# Designing a minibinder for ribosome-binding factor A

The target is ribosome-binding factor A from the Bacteroidota/Chlorobiota group.

Target sequence: MSIRTERVAALLKSDIGGILQMEYQHDAMLTVTTVRVSPDLMQAHVYLSIFSNQDNNTEIFEFIREKTPEIRKKLASRIRHQVRRIPEIHFHLDDTAEYVEKIDALFRKIHDENKDAGDRDQGSEDSGSEDKGSS

Starting binder: STEELEELKDEIAERIEQLKKVIKKMENNPKKRRKNEKKYQKLKKALKKLEKYLKELKEILRRRRSQ

In silico complex, binder last:
């Protein structure tokens, strides 16, 4: 991500976070965790963390997605003088538990490649034969 | 690949920073923390796990650069 896209992303994170805090708070905490802006500055991907006691994160997320045009309109009012064009806004649900599971799987794959110095021993894991020996 | 491992390192580091901010917000708001105590504990556990993975990944990349 370039310096210009990083600056726009930081601006969007701050202003979208403010709009959500002021106008879309419920019994849940809504936090913008990441904003990624396309190189042409026309699209912004906004990742939300939702903390609710009621297991309704999907419902809250869908509500925010339906309100995207209103949120973008309010964003435009706040930043019109700071950007040449208001990007399209795409909301994504940020789920820490699913991310950790993904990373766990990736690390297992990394360990398999490093441990055996390749994929050739994938079907033969006899190097730990002393585990049977009950020492 | 090494390039994929570098991208993963940056991704995990960014996620750790974001998670720390969320946890800090919950710690500064005891009412919401109590209402979400199980989720709060899961987030702290996830943070520790990601920090461990980031350490391991940095070490793997350091070894590859030394070879």
């Amino acid at each position: 991500m370039s310096i210009r896209t990083e600056r726009v992303a930081a601006l969007l994170k701050s202003d979208i976070g403010g709009i959500l805090q002021m106008e879309y708070q419920h019994d849940a905490m809504l936090t913008v965790t990441t904003v990624r802006v396309s190189p042409d500055l026309m699209q912004a991907h906004v990742y939300l963390s939702i903390f609710s006691n009621q297991d309704n994160n999907t419902e809250i997320f869908e509500f925010i997605r339906e309100k995207t045009p209103e949120i973008r309109k309010k964003l435009a009012s706040r930043i019109r003088h700071q950007v040449r064009r208001i990007p399209e806004i795409h909301f994504h649900l940020d789920d820490t538990a699913e991310y950790v599971e993904k990373i766990d799987a990736l690390f297992r794959k990394i360990h398999d490649e490093n441990k055996d110095a390749g994929d050739r021993d994938q079907g033969s894991e006899d190097s730990g034969s002393e585990d049977k020996g009950s020492s | 690949s090494t390039e994929e491992l570098e991208e993963l390192k940056d991704e995990i580091a960014e996620r750790i920073e974001q998670l720390k901010k969320v946890i800090k917000k919950m710690e500064n708001n005891p009412k919401k923390r109590r209402k979400n105590e199980k989720k709060y504990q899961k987030l702290k556990k996830a943070l520790k796990k990601l920090e461990k993975y980031l350490k391991e990944l940095k070490e793997i990349l350091r070894r590859r650069r030394s070879q």

Every structure and outcome here is a computational prediction, untested by experiment.

## The target helix around Y99

The first candidate changes the binder by K49E/L50F, and it underperforms the starting design in silico by a wide margin. In the starting design, L50 nestles against target Y99, V100 and I103, while K49 leans on V100. The candidate cannot be placed reliably on the target. Phenylalanine may be too bulky for the leucine's site, although the charge reversal could also contribute. The starting design remains the running best.

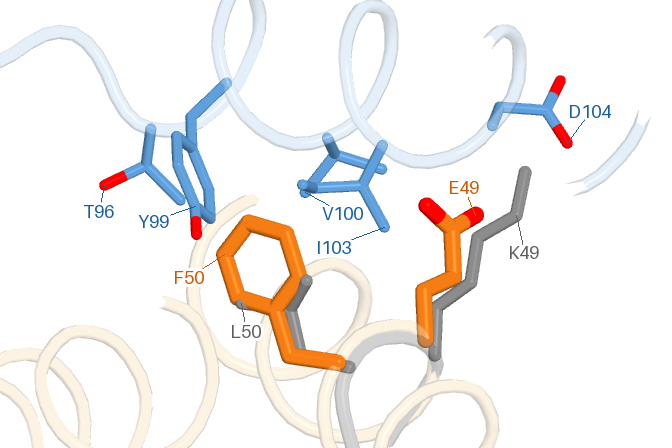
L50F and K49E laid onto the earlier pose near target Y99, V100 and I103, with old side chains gray, new ones orange and target residues blue. Only one of the repeated predictions is pictured each time, with dashes for its possible hydrogen bonds; only those that persist from model to model count as bonds in the text.

With R15S/Q18E/K25Y, predicted affinity decreases. Binder R15 forms a salt bridge with target D94 and lies against Y99, Q18 rests on target T33, and K25 grazes target T31. No dependable pose emerges after the changes. Serine is probably too short to cover the surface arginine reaches, but its effect cannot be separated from the others.

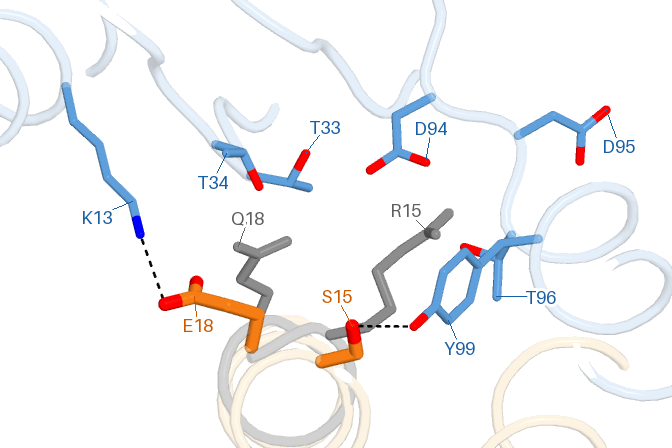
R15S and Q18E beside target T33, D94 and Y99.

I12M/K35L/K49N/E56G is predicted to be harmless but no improvement, and is not kept. Binder M12 retains the contact with target I103 and adds Y99, and L35 sits closer against target N53. Meanwhile N49 only brushes target V100, G56 loses a faint contact with target H111, and binder L5 leaves target I110. Gains and losses may cancel.

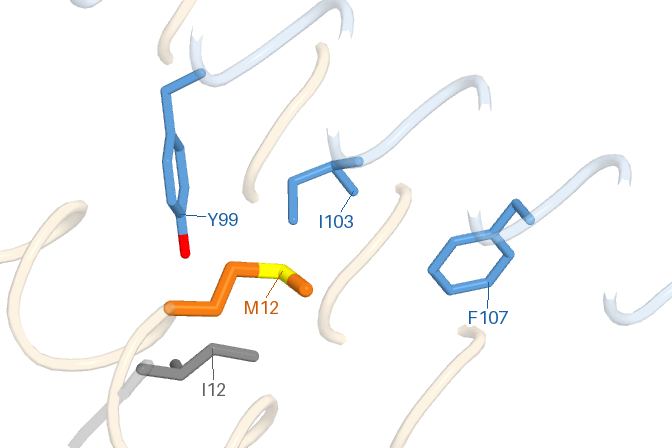
I12M with target Y99, I103 and F107.

L43I/L57R also leaves predicted affinity about level, so the running best stands. Binder I43 still meets target F51 but no longer reaches T96. R57 lies against target F107 as the leucine does, plausibly through the nonpolar stem of arginine, and binder L8 gains a contact with the same ring.

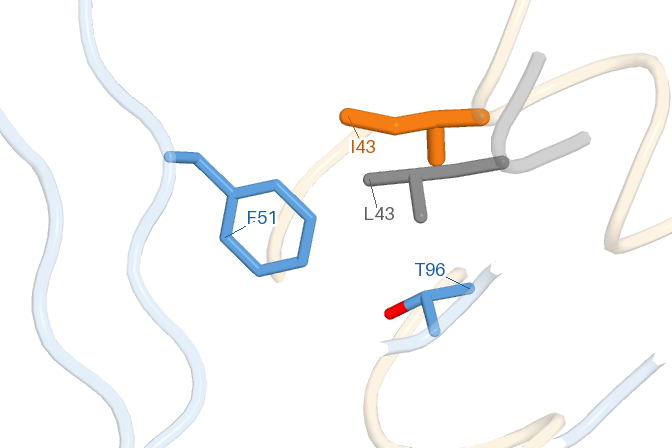
L43I next to target F51 and T96.

E11K/K49V/E56R is expected to be a weaker binder. In the running best, E11 hydrogen bonds to target Y99 and rests against it, K49 touches target V100, and E56 skims target F107 and H111. The candidate's placement is uncertain. Lysine cannot accept a hydrogen bond from a tyrosine hydroxyl as glutamate can, which is one possible cause.

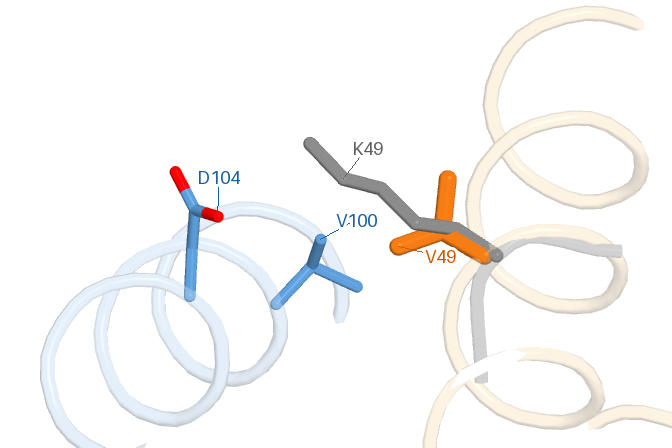
K49V laid onto the earlier pose, near target V100 and D104.

The next candidate, E11F/K35T, underperforms in silico. It has no trustworthy pose either. Phenylalanine cannot reproduce the hydrogen bond from binder E11 to target Y99, whereas K35 has only a glancing contact with target N53 to lose. Both replacements of E11 accompany a decline, suggesting that its carboxylate matters, though neither is tested alone.

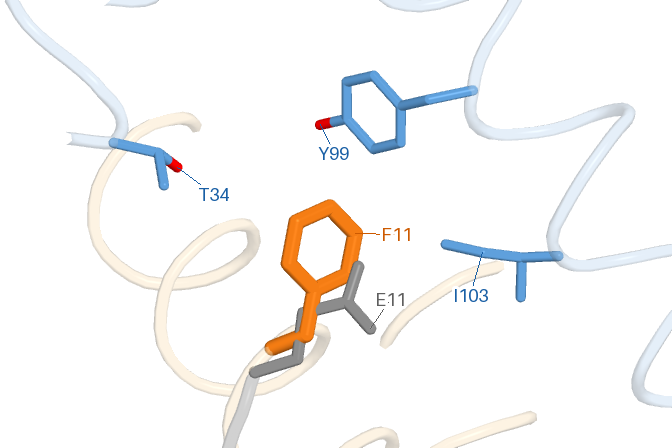
E11F among target T34, Y99 and I103.

## The target strands around T33 and F51

Q18N/I60M is predicted to be helpful and becomes the running best. Where binder Q18 simply rests on target T33, N18 keeps that contact and hydrogen bonds to both the T33 backbone and target K13. The shorter side chain seems to put its amide at a suitable distance from these partners. Binder M60 settles against target F107, where isoleucine only grazes I110 and N114, and binder L5 loses I110. Either change could supply the gain.

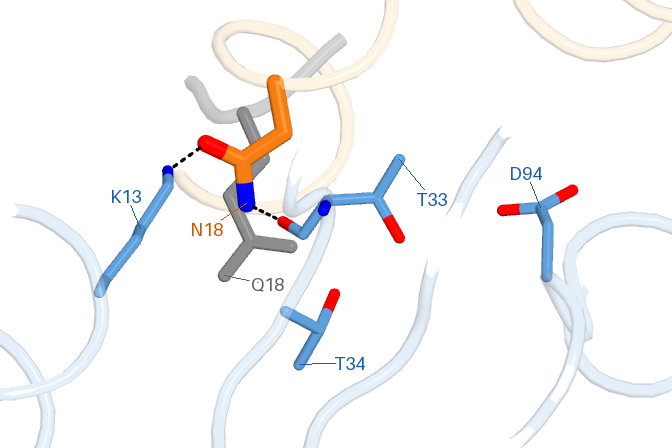
Q18N with target K13, T33, T34 and D94.

L19A/K35H lowers predicted affinity. Binder L19 touches target T96, which alanine appears too small to reach, and H35 loosens the contact with target N53 that K35 makes in the running best. Nearby, binder N36 loses its hold on target F51 and the S52 backbone. Binder R15, paired with target D95 in the running best, switches back to D94.

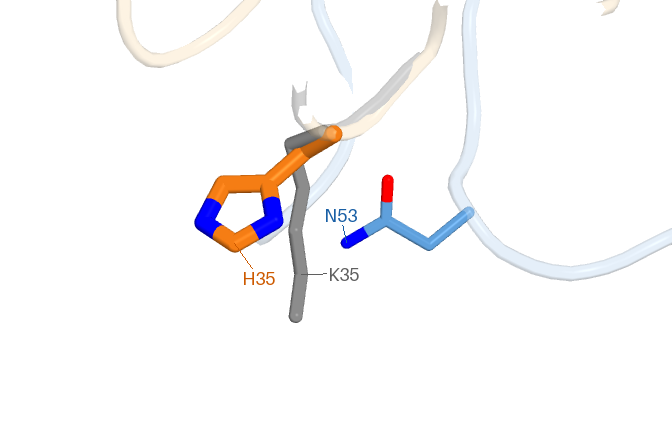
K35H near target N53, with the old binder laid onto the new pose.

For E14I/V22S, predicted affinity decreases sharply. Binder E14 has only a marginal contact with target R36, while V22 fits against target T31 and F51. No reliable complex is predicted. Putting a small polar serine against that aromatic ring seems the likelier cause, though the loss of an acid near R36 may add to it.

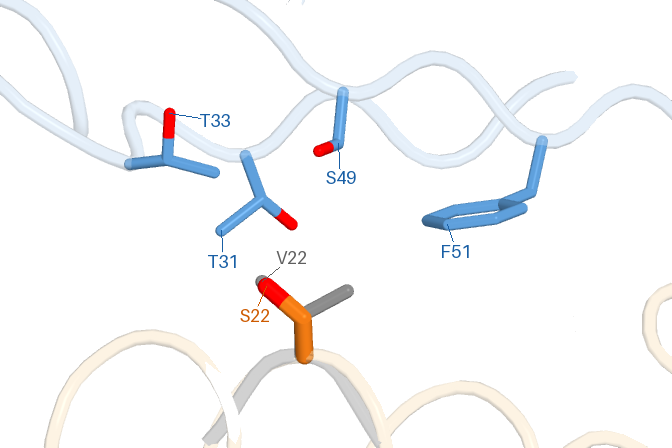
V22S laid onto the earlier pose, with target T31, T33, S49 and F51.

## The target surface from D94 to F107

I12L/L50N/E56L is expected to be a much weaker binder. In the running best, I12 touches target I103, L50 covers target Y99, V100 and I103, and E56 now lies against target F107 and hydrogen bonds to H111. The candidate finds no convincing position. Asparagine would bury a polar amide in a greasy site, and leucine at 56 cannot make the hydrogen bond.

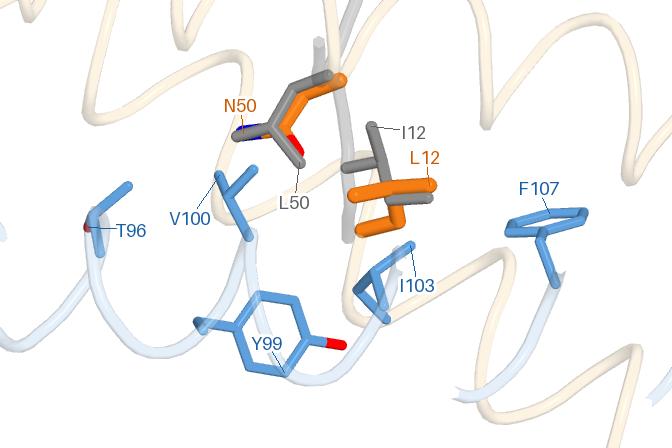
L50N and I12L facing target Y99, V100, I103 and F107.

R15Y/K39R/A46Y underperforms in silico. Binder Y15 gives up the salt bridge to target D95, escapes the like charge of target R36, hydrogen bonds to T96 and lies against T96 and Y99. Binder Y46 covers target T96, A97 and V100, a surface alanine hardly reaches.

However, the binder shifts. R39 hydrogen bonds to the backbone of target S52 instead of I50 and lacks the lysine's contact with F51. Binder M26 and N36 also leave F51, and K32 leaves target M29. Those losses may outweigh what the tyrosines add.

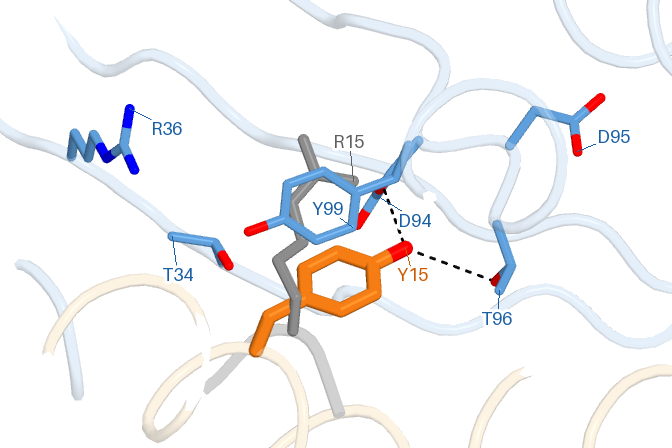
R15Y amid target R36, D94, D95, T96 and Y99.

L19F/L57M is predicted to be harmful. Binder F19 and M57 keep their predecessors' partners, target T96 and F107 respectively, but the pose moves and binder M26 and N36 again come away from target F51. Binder R15 trades target D95 for D94, and K39 gains a hydrogen bond to the target S52 backbone. With both alanine and phenylalanine appearing in poorer candidates, position 19 may need a medium-sized side chain.

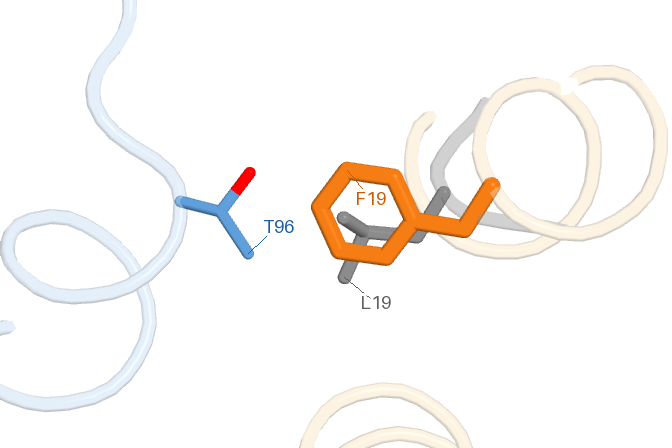
L19F beside target T96.

N18T/L50Q brings a large drop in predicted affinity, and its binding mode is unresolved. Threonine lacks the amide with which binder N18 links target K13 and the T33 backbone. Glutamine at 50 once more presents a polar group to target Y99, V100 and I103.

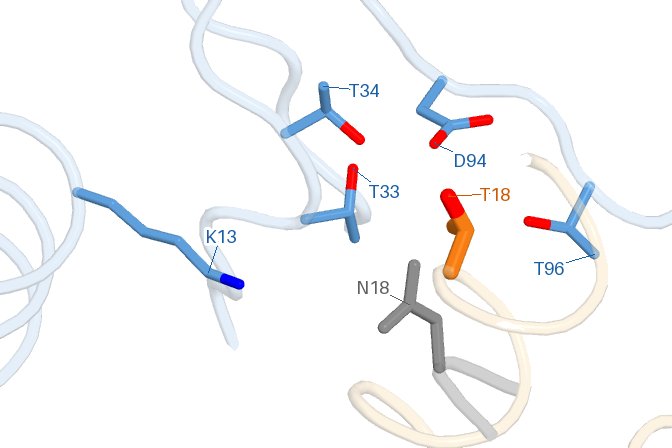
N18T near target K13, T33 and T34.

R15Q/L50D likewise underperforms heavily in silico, with no credible pose. Glutamine removes the salt bridge from binder R15 to target D95, and aspartate brings a charge to the hydrophobic site around target V100. Every candidate that replaces L50 fares far worse, whatever accompanies it. This suggests that the site needs both the nonpolar character and the shape of leucine.

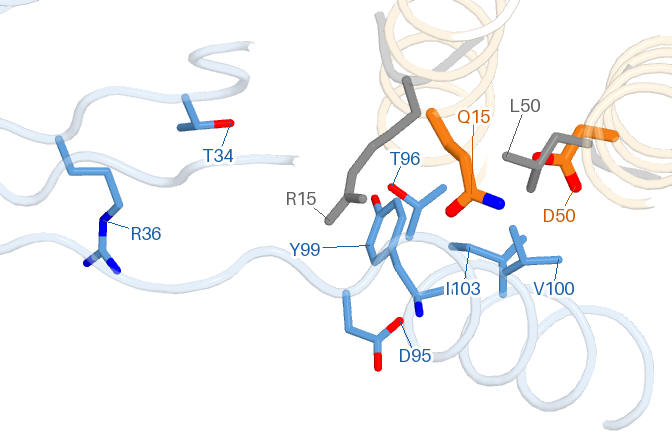
R15Q and L50D with target D95, Y99, V100 and I103.

## The target's M29–F51 patch and the far end of its helix

With I12L/M26L, predicted affinity increases, and this candidate becomes the running best. Binder L26 touches both target M29 and F51, whereas the methionine in the previous running best reaches only F51. Binder L12 exchanges target I103 for Y99. Bridging the two hydrophobic residues is a plausible source of the gain. The result also makes I12L an unlikely main cause of the decline in I12L/L50N/E56L.

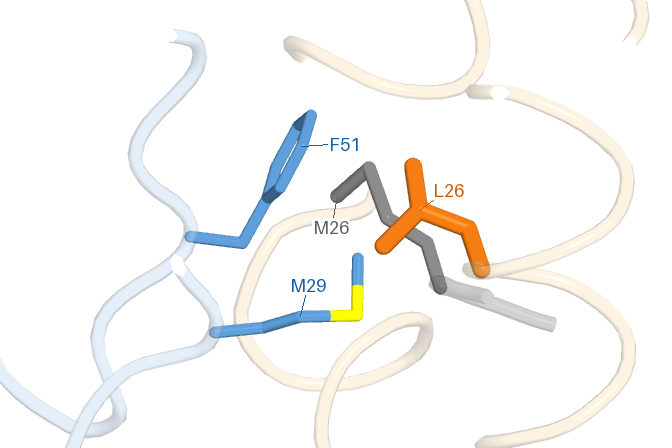
M26L against target M29 and F51.

D10K/R15Y/K32I/A46Y outperforms the running best in silico and replaces it. Binder I32 keeps target A28 and M29 and exchanges N53 for F51, giving a nonpolar side chain a more suitable neighbor. Y15 hydrogen bonds to target D94 and T96 while lying against T96 and Y99, and Y46 again covers target T96, A97 and V100. Position 10 has no consistent partner before or after in this comparison.

Elsewhere, binder L5 and L57 engage target I110 and F107, while E11 and L12 pack less against target Y99 and K39 loses its bond to the target I50 backbone. The same two tyrosines appear in the poorer R15Y/K39R/A46Y, so their value seems to depend on context. Here L26 and I32 may secure the patch that slips in that candidate.

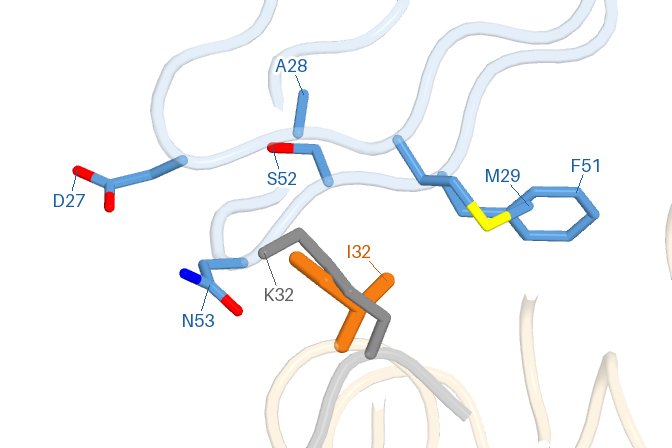
K32I with target A28, M29, F51 and N53.

L26Y/L57I is predicted to be very harmful. Binder Y26 keeps target F51 but loses M29, while I57 still touches target F107. Binder N18 moves from target T33 to T31 and loses its hydrogen bonds to K13 and the T33 backbone. A new salt bridge from binder E14 to target K13 and a contact from binder Y15 to T33 apparently do not compensate. The large ring at 26 may disturb the fit along the first binder helix.

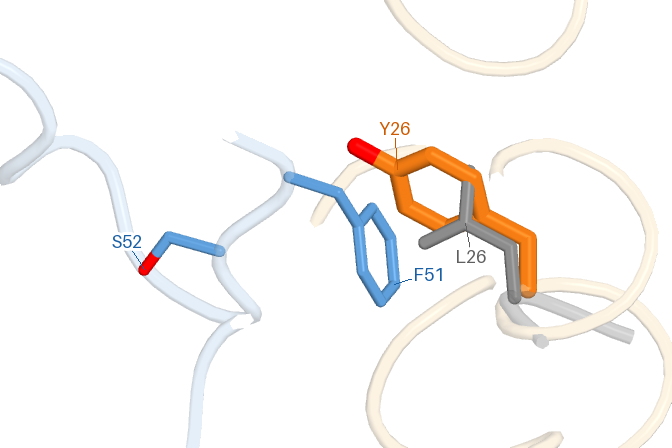
L26Y near target F51 and S52, with the old binder laid onto the new pose.

N29M/K39R/L43Y is expected to be a stronger binder and is carried forward. Position 29 in the binder's loop, previously without a stable partner, now lays its methionine against the target's own M29. Binder R39 keeps target F51 and restores the hydrogen bond to the I50 backbone. Y43 retains the leucine's partners, target F51 and T96, with a broader aromatic face, and binder K25 gains a hydrogen bond to the target L30 backbone. Fuller coverage of this patch probably helps, though no single change can be credited.

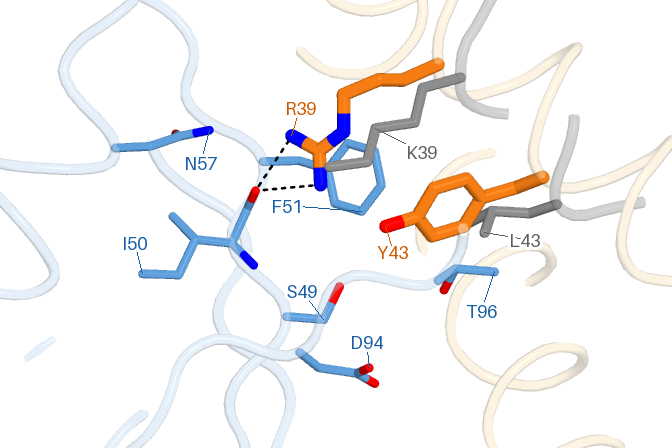
L43Y and K39R with target I50, F51 and T96.

R64K/S66A makes no appreciable difference to predicted affinity and is not kept. Binder R64 only brushes target N114, and K64 has no lasting contact. Neither serine nor alanine at 66 engages the target, so this end of the binder appears to contribute little.

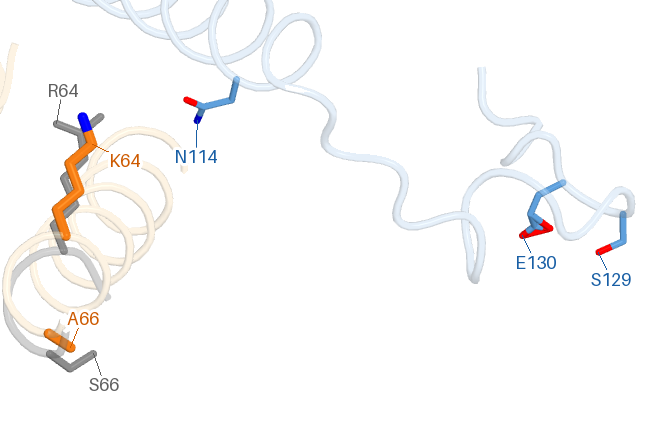
R64K and S66A with target N114, S129 and E130.

## The whole interface

The best design overall is the N29M/K39R/L43Y candidate, which also carries Q18N/I60M, I12L/M26L and D10K/R15Y/K32I/A46Y. It far outperforms the starting design in silico, and its interface is predicted with confidence.

Final binder: STEELEELKKELAEYIENLKKVIKKLENMPKIRRKNEKRYQKYKKYLKKLEKYLKELKEMLRRRRSQ

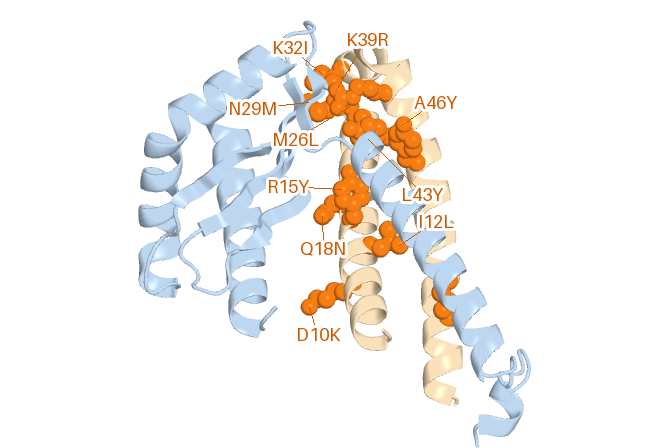
The final complex, with the target pale blue, the binder pale orange and side chains that differ from the start shown as orange spheres.

The predictions favor a binder that covers two hydrophobic surfaces. On the target helix, Y99, V100 and I103 call for leucine at binder position 50, with Y53 and L57 extending the cover to target F107. On the patch formed by target M29 and F51, the favored binder offers compact nonpolar V22, L26 and I32, flanked by M29 and Y43. Between these surfaces, target T96 suits a medium-sized L19 and, apparently when the patch is well held, tyrosines at 15 and 46.

Around these contacts, the predictions favor well-placed polar groups: binder E11 for target Y99, N18 for target K13 and the T33 backbone, and R39 for the target I50 backbone. They weigh against polar, charged or aromatic replacements at 50, serine at 22, tyrosine at 26, a much smaller or larger residue at 19, and any shift that pulls the binder off target F51. Because the changes are tested in groups, each preference is an inference, with leucine at 50 the most consistently supported.